Target, the bacterial RNA-binding protein KhpA: MKQLIEYIVSNIVNHPESVSVSEEATEDKDTTKYLIKVDPEDVGRVIGKQGKVIKAIRQLVRIAAIQKGTRAIVDLLEDETKVAAPQEPPAESPAETSVELSTEE

Starting binder, a nanobody (VHH): EVQLVESGGGLVQPGGSLRLSCAASGRTDDIYRMGWFRQAPGKGRELVASINLYLGRTYYPDSVEGRFTISRDNAKRMVYLQMNSLRAEDTAVYYCAAKDYSNPTGEYDYWGQGTQVTVSS

In silico complex, binder last:
């Protein structure tokens, strides 16, 4: 299961060298949690629009786990502690947008 | 294209509480993570809370852990920041920000205008 998840994720990200999947036991012996870690730039690719990619991964893993008589939980680790210093917002600064709605449109 | 509008800022005494709101509009289906940043006068902008909209995972830096809580109301397309036990050093302009799934950068793609929070006796 871990190797399947690693293979899928490594083929859809820009930084496959940063892909890792860890296994965590849960209180339910029949359930294993798989925690996906990727480069912060790749998180959106793994999630997809409306979460469709991560939902597809979860569905495949769920089906494969049931066939083996087990259960699997798939989660994605995001490390916000490594957020680069905030860049200036591309479109706006605080000084440019003090709109009070008291204007003549 | 996503627009973010913050509200709920104001003046509050030390030890007090305040709840910020962020309303998201436009192509909100492209957004998978939202966060709150703050910028104090003369300082850089820092992340104080974030939430993944599909996984539910949250993050807080140590400076606010246990005092700040991010939450969402999916039906209203709203994200909130509950701030408790406020201190003078929490005084800053607070910004809502969002990440788009299709942009391969590690940076937030959309920003609100900011709302002022002032903690003063």
């Amino acid at each position: 299961m871990k190797q399947l998840i690693e293979y899928i994720v490594s083929n859809i990200v820009n930084h496959p060298e940063s892909v890792s999947v860890s296994e965590e036991a849960t209180e339910d012996k029949d359930t294993t949690k798989y925690l996906i870690k990727v480069d912060p730039e790749d998180v959106g690719r793994v999630i997809g629009k409306q979460g469709k990619v991560i939902k597809a991964i979860r569905q495949l893993v769920r089906i494969a786990a049931i066939q083996k008589g087990t259960r699997a939980i798939v989660d994605l680790l995001e490390d916000e502690t490594k957020v680069a210093a905030p860049q200036e917002p591309p479109a706006e600064s605080p000084a440019e947008t003090s709109v009070e709605l008291s204007t003549e449109e | 294209e996503v627009q973010l509008v913050e509200s709920g800022g104001g003046l509050v005494q030390p030890g007090g509480s305040l709840r910020l709101s962020c309303a998201a509009s436009g192509r909100t289906d492209d957004i998978y993570r939202m966060g709150w940043f703050r910028q104090a006068p003369g300082k850089g902008r820092e992340l104080v809370a974030s939430i993944n909209l599909y996984l539910g995972r949250t993050y807080y830096p140590d400076s606010v852990e246990g005092r700040f809580t991010i939450s969402r109301d999916n039906a209203k397309r709203m994200v909130y920041l509950q701030m408790n036990s406020l201190r003078a050093e929490d005084t800053a302009v607070y910004y809502c920000a969002a990440k788009d799934y299709s942009n391969p950068t590690g940076e937030y793609d959309y920003w609100g205008q900011g709302t002022q929070v002032t903690v003063s006796s």

The starting binder covered a helical patch of the target (V43, G44, I47), the adjoining G48–G51 loop, an acidic stretch from D75 to E80 and part of the proline-rich tail. Residues are numbered sequentially along each chain, not by an antibody scheme. Every structure and outcome here was computed, and none was measured.

The first candidate changed Y to F at position 59, Y to F at 101 and Y to M at 108. Binder Y59 lay against target E80 and T81, Y101 covered target G44, G48 and K49, and Y108 hydrogen-bonded to target E80. The complex was predicted to be looser than with the parent sequence. No reliable pose emerged. Losing the hydroxyl bond to E80 may have contributed, but no mutation was isolated.

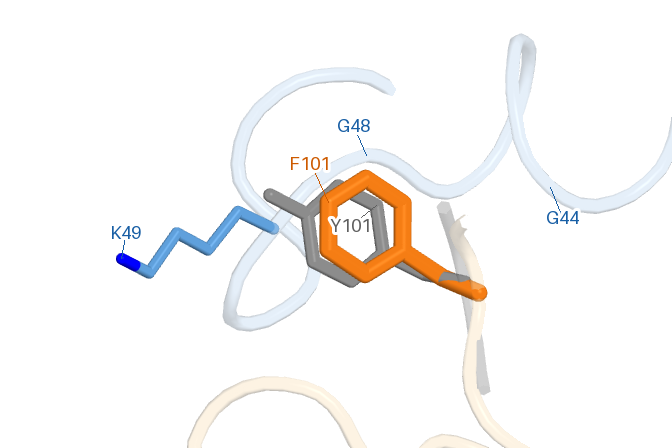
Y to F at position 101 beside target G44, G48 and K49, with the old side chain gray, the new one orange and target residues blue. In every panel, a dashed line is a polar contact in that particular model; a bond that most other predictions lack is treated as absent in the text.

Candidate 2 changed K to R at position 99 in CDR3, where lysine only grazed target E80. It outperformed the parent sequence in the prediction and replaced it. Arginine formed a salt bridge with E80, probably helped by its longer reach and broad charged head.

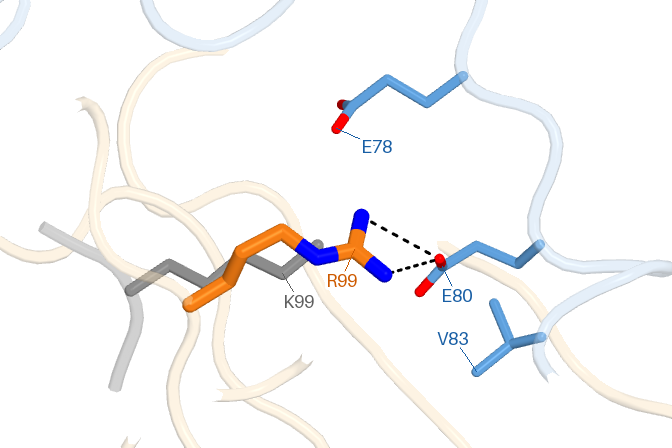
K to R at position 99, with target E78, E80 and V83.

Candidate 3 changed R to S at position 57 in CDR2 and T to G at 105 in CDR3. Binder R57 paired with target D75 but sat near the like-charged target K33, while T105 had no steady contact. Predicted binding improved, and both mutations were kept. The new residues hardly touched the target, but binder L55 gained contact with target I54. Relief of repulsion may have outweighed the lost salt bridge, though neither mutation was tested alone.

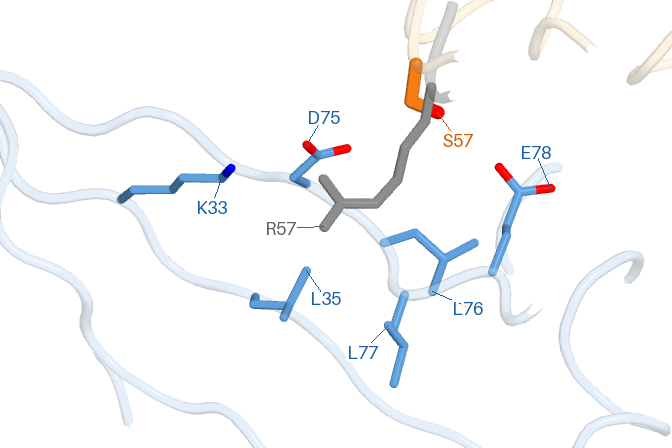
R to S at position 57, with target K33, D75, L76 and E78.

Candidate 4 changed L to D at position 55 in CDR2, where leucine nestled against target I54, R58 and L76. The modelled complex seemed much more loosely bound. It had no dependable pose, plausibly because a carboxylate is costly to bury among hydrophobic side chains, even near an arginine.

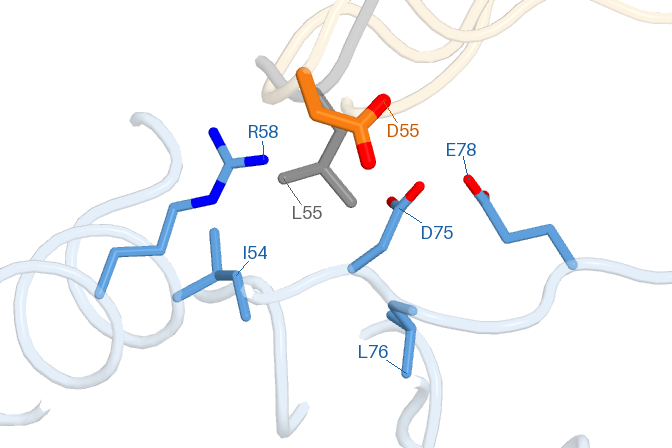
L to D at position 55, overlaid on the parent pose, with target I54, R58 and L76.

Candidate 5 changed N to S at position 52 in CDR2, where asparagine touched and hydrogen-bonded to target E78. The swap gave a stronger predicted binder, which became the parent sequence. Serine kept the bond with less bulk, perhaps letting its neighbours settle: binder Y32 gained contact with target G44, although binder R33 no longer packed against E78.

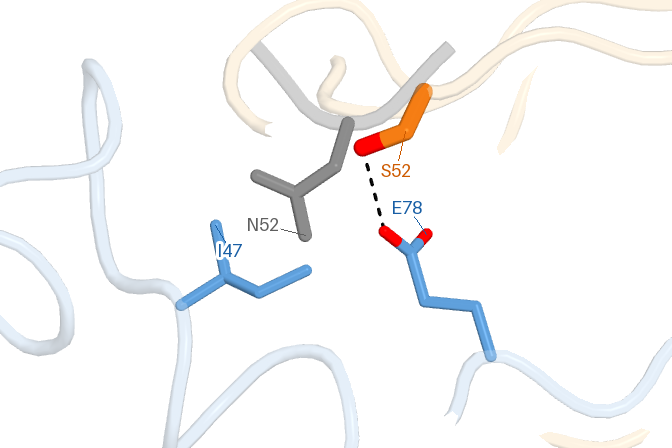
N to S at position 52, with target I47 and E78.

Candidate 6 changed D to G at position 29 in CDR1 and Y to I at 101. Binder D29 touched target K49 and Q50, sharing a backbone hydrogen bond with the latter, and Y101 covered target G44, G48 and K49. The variant was predicted to bind far more weakly than the parent sequence. Isoleucine reached the same residues, but glycine kept only the backbone bond, and the pose shifted. Lost packing at 29 or a poorer fit at 101 could have been responsible.

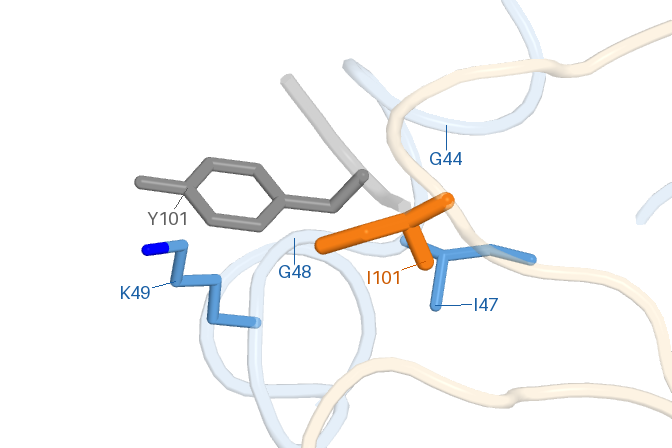
Y to I at position 101, with target G44, G48 and K49.

Candidate 7 changed S to R at position 102, N to G at 103 and G to H at 106, all in CDR3. Binder S102 had no stable contact, N103 brushed target E41 and G106 brushed target V83. The complex was predicted to be tighter, and all three mutations were carried forward. Binder H106 formed a backbone hydrogen bond with target A84, and L55 reached target I47. R102 and G103 added no contacts, so a better loop conformation was one possible explanation.

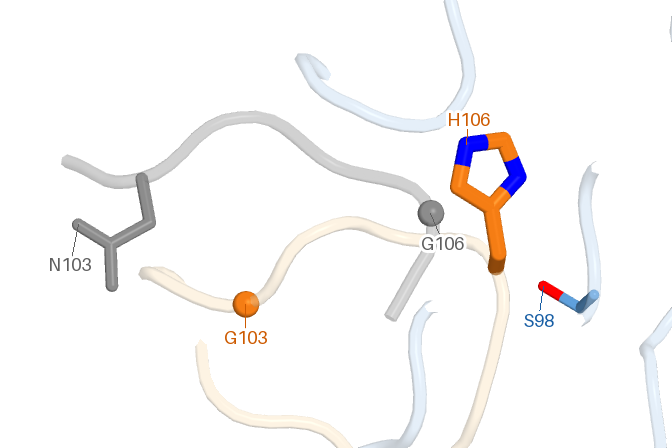
G to H at position 106 and N to G at 103, with target S98.

Candidate 8 changed D to E at position 30 in CDR1, and S to T at 50 and Y to L at 59 in CDR2. Binder D30 formed a salt bridge with target K49, S50 hydrogen-bonded to target E80, and Y59 lay against E80 and T81. It fell far below the parent sequence in predicted binding. Both polar bonds and the T81 contact disappeared, although binder D29 took over pairing with K49. Even conservative replacements apparently disturbed the geometry.

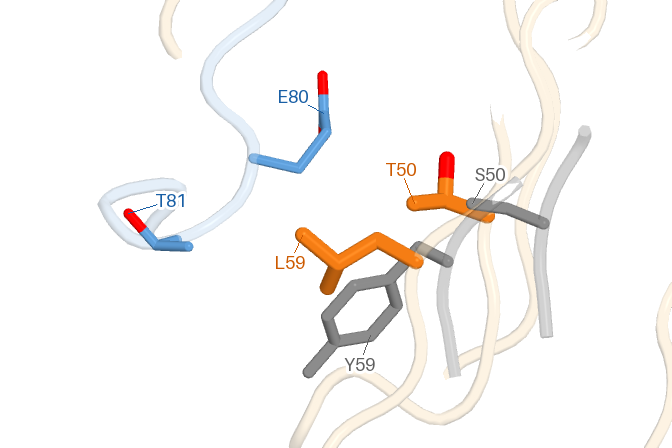
Y to L at position 59 and S to T at 50, with target E80 and T81.

Candidate 9 changed D to Y at position 30, S to Y at 50 and E to F at 107 in CDR3. These residues had contacted target K49, E80 and A84, respectively. Predicted binding was severely impaired. The model could not place the binder with confidence. Aromatic rings may have crowded sites suited to smaller polar groups.

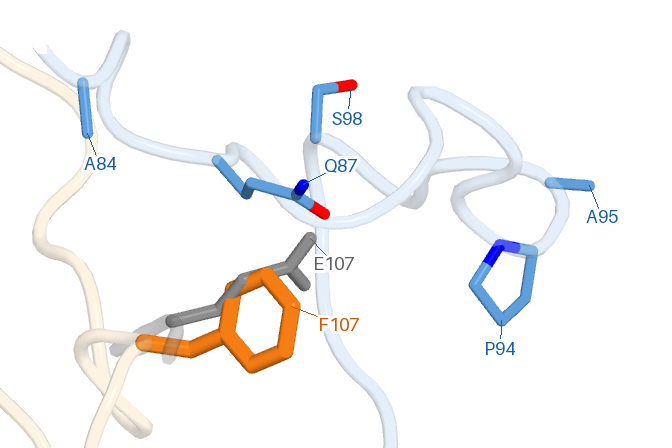
E to F at position 107, with target A84, Q87 and P94.

Candidate 10 changed Y to I at position 32 in CDR1 and Y to N at 101. Binder Y32 rested on target V43, G44 and I47, and Y101 on target G44, G48 and K49. The complex seemed far looser in the model. Isoleucine retained only I47, and asparagine lost K49. Glycines leave target backbone exposed, which flat rings probably covered better.

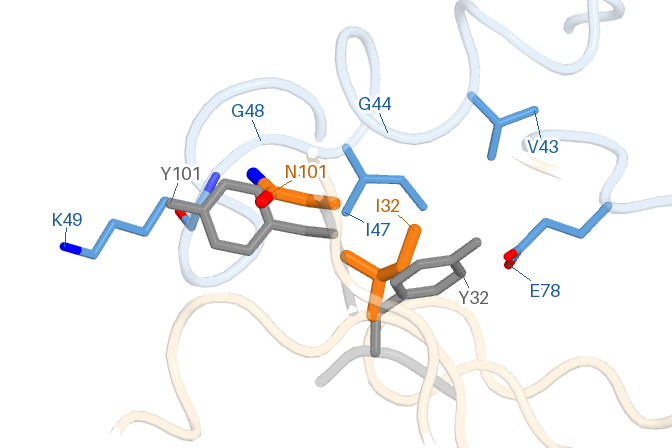
Y to N at position 101 and Y to I at 32, with target V43, G44, I47, G48 and K49.

Candidate 11 changed Y to V at position 54 in CDR2, where tyrosine lay on target Q50 and G51. The swap left predicted binding about level with the parent sequence, which was retained. Valine kept G51 and exchanged Q50 for target I47, a hydrophobic contact that may have offset losses elsewhere.

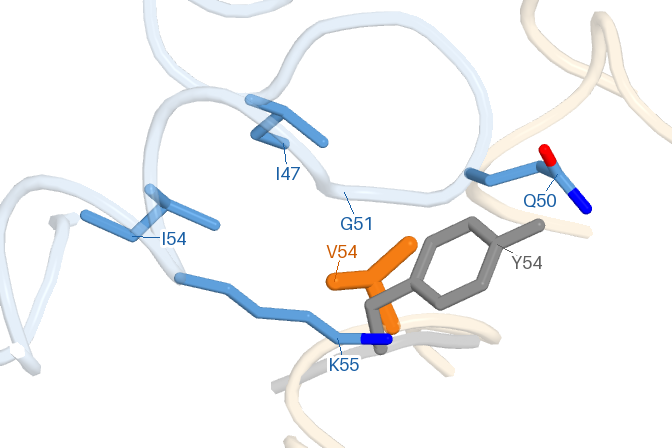
Y to V at position 54, with target I47, Q50 and G51.

Candidate 12 changed D to Y at position 30 and Y to F at both 54 and 59. Binder D30 paired with target K49, while the tyrosines touched target Q50 and G51, and E80 and T81, respectively. The variant was predicted to bind much more weakly. Both phenylalanines preserved those contacts, but Y30 merely leaned on K49, and binder D29 gave up a hydrogen bond to Q50 while pairing with the lysine. That rearrangement was a plausible cause, though the missing hydroxyls could also have mattered.

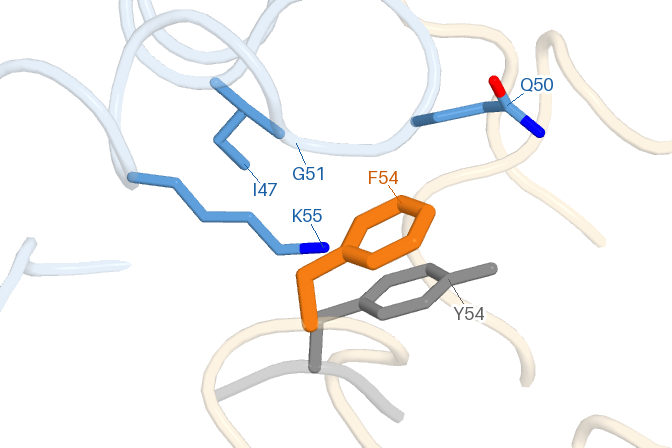
Y to F at position 54, with target I47, Q50 and G51.

Candidate 13 changed Y to I at position 54 and Y to S at 101, the two rings flanking the target's G48–G51 loop. The complex was predicted to be far looser than with the parent sequence. Isoleucine kept Q50 and G51 and added target I47, whereas serine touched only target G44, and binder D30 lost its salt bridge. This suggested, without proving, that position 101 was the larger problem.

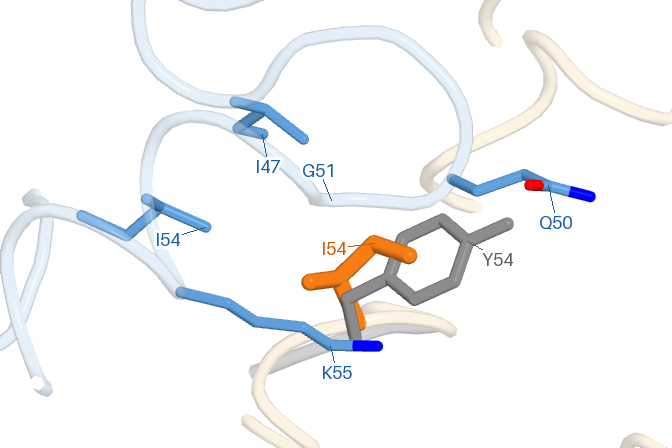
Y to I at position 54, with target I47, Q50 and G51.

Candidate 14 changed only Y to L at position 54, over target Q50 and G51. It underperformed the parent sequence by a wide predicted margin. Leucine touched Q50 alone, and binder L55 lost target I47 and L76. Since valine was tolerated, shape probably mattered more than hydrophobicity.

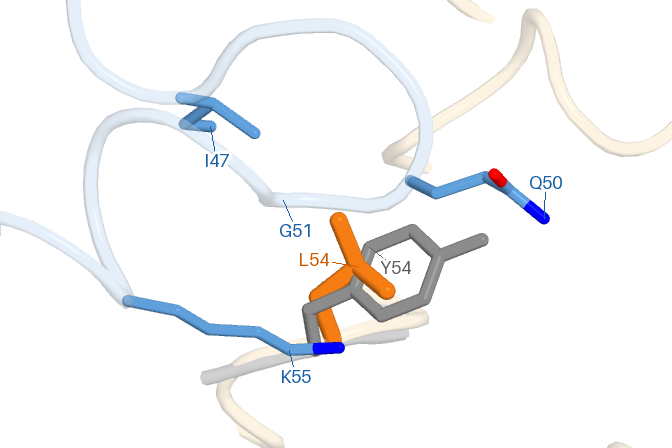
Y to L at position 54, with target I47, Q50 and G51.

Candidate 15 changed D to L at position 29 and R to H at 33, both in CDR1. Binder D29 touched target K49 and hydrogen-bonded to Q50, while R33 formed salt bridges with target E78 and E80. Predicted binding was greatly impaired. The pose moved, leucine kept only packing and the backbone bond to Q50, and histidine hydrogen-bonded to E78 without either salt bridge. Histidine, largely neutral, was probably a poor substitute beside two glutamates.

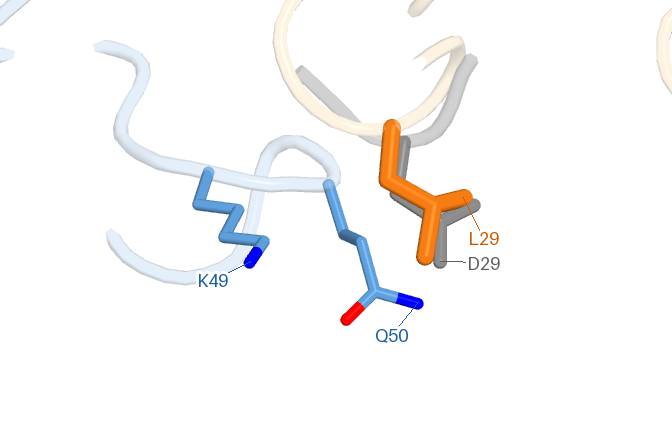
D to L at position 29, with target K49 and Q50.

Candidate 16 changed D to S at position 29, beside target K49 and Q50, and Y to R at 59, against target E80 and T81. The modelled complex seemed much more loosely bound. Serine made no hydrogen bond to Q50, arginine only skimmed target L77 and E80, and binder D30 lost its salt bridge as the pose shifted. Adding positive charge near the acidic stretch was apparently not enough.

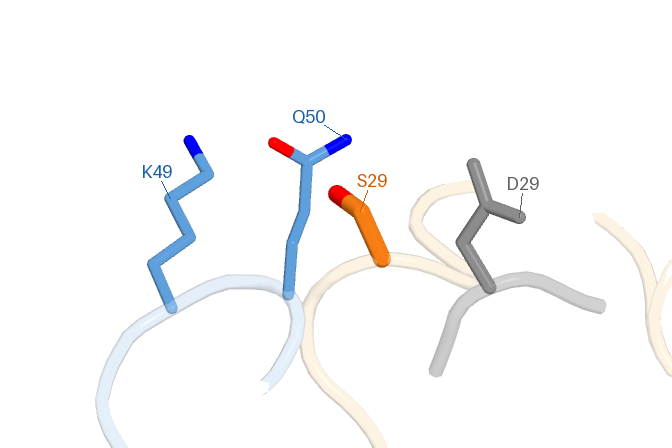
D to S at position 29, with target K49 and Q50.

Candidate 17 changed G to Y at position 105, where glycine scarcely reached target P40. The swap produced a weaker predicted binder. Tyrosine packed against target P40 and E41, while binder L55 lost target I47. The contacts did not clearly explain the decline, though the loop may have needed glycine's flexibility.

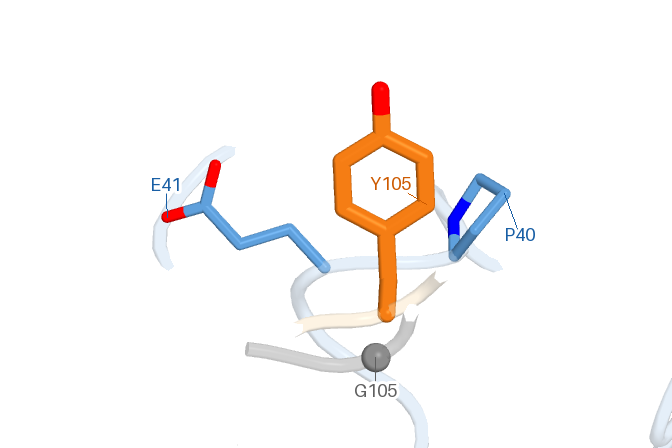
G to Y at position 105, with target P40 and E41 and the parent overlaid on the new pose.

The best design was candidate 7, carrying S52, S57, R99, R102, G103, G105 and H106. It was predicted to bind far better than the starting binder, with a moderately confident interface.

Final sequence: EVQLVESGGGLVQPGGSLRLSCAASGRTDDIYRMGWFRQAPGKGRELVASISLYLGSTYYPDSVEGRFTISRDNAKRMVYLQMNSLRAEDTAVYYCAARDYRGPGHEYDYWGQGTQVTVSS

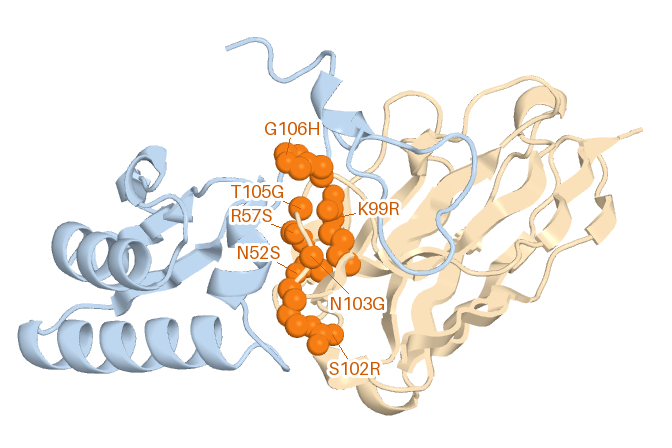
The final complex, with the target pale blue, the binder pale orange and side chains differing from the start as orange spheres.

Overall, the predictions favored arginines at binder positions 33 and 99 facing target E78 and E80, supported by hydrogen bonds from S50, S52 and Y108 and packing from Y59. They favored aspartates at 29 and 30 beside target K49 and Q50, tyrosines at 32 and 101 over the glycine-rich surface, leucine at 55 against target I47, I54 and L76, and tyrosine or valine at 54. Small residues suited 57 and 105, while H106 and framework F37 and W111 held the target's tail.

Single mutations argued against aspartate at 55, leucine at 54 and tyrosine at 105. The predictions also disfavored replacing the CDR1 charges or the tyrosines at 32, 59, 101 and 108, although that evidence came only from combined mutations.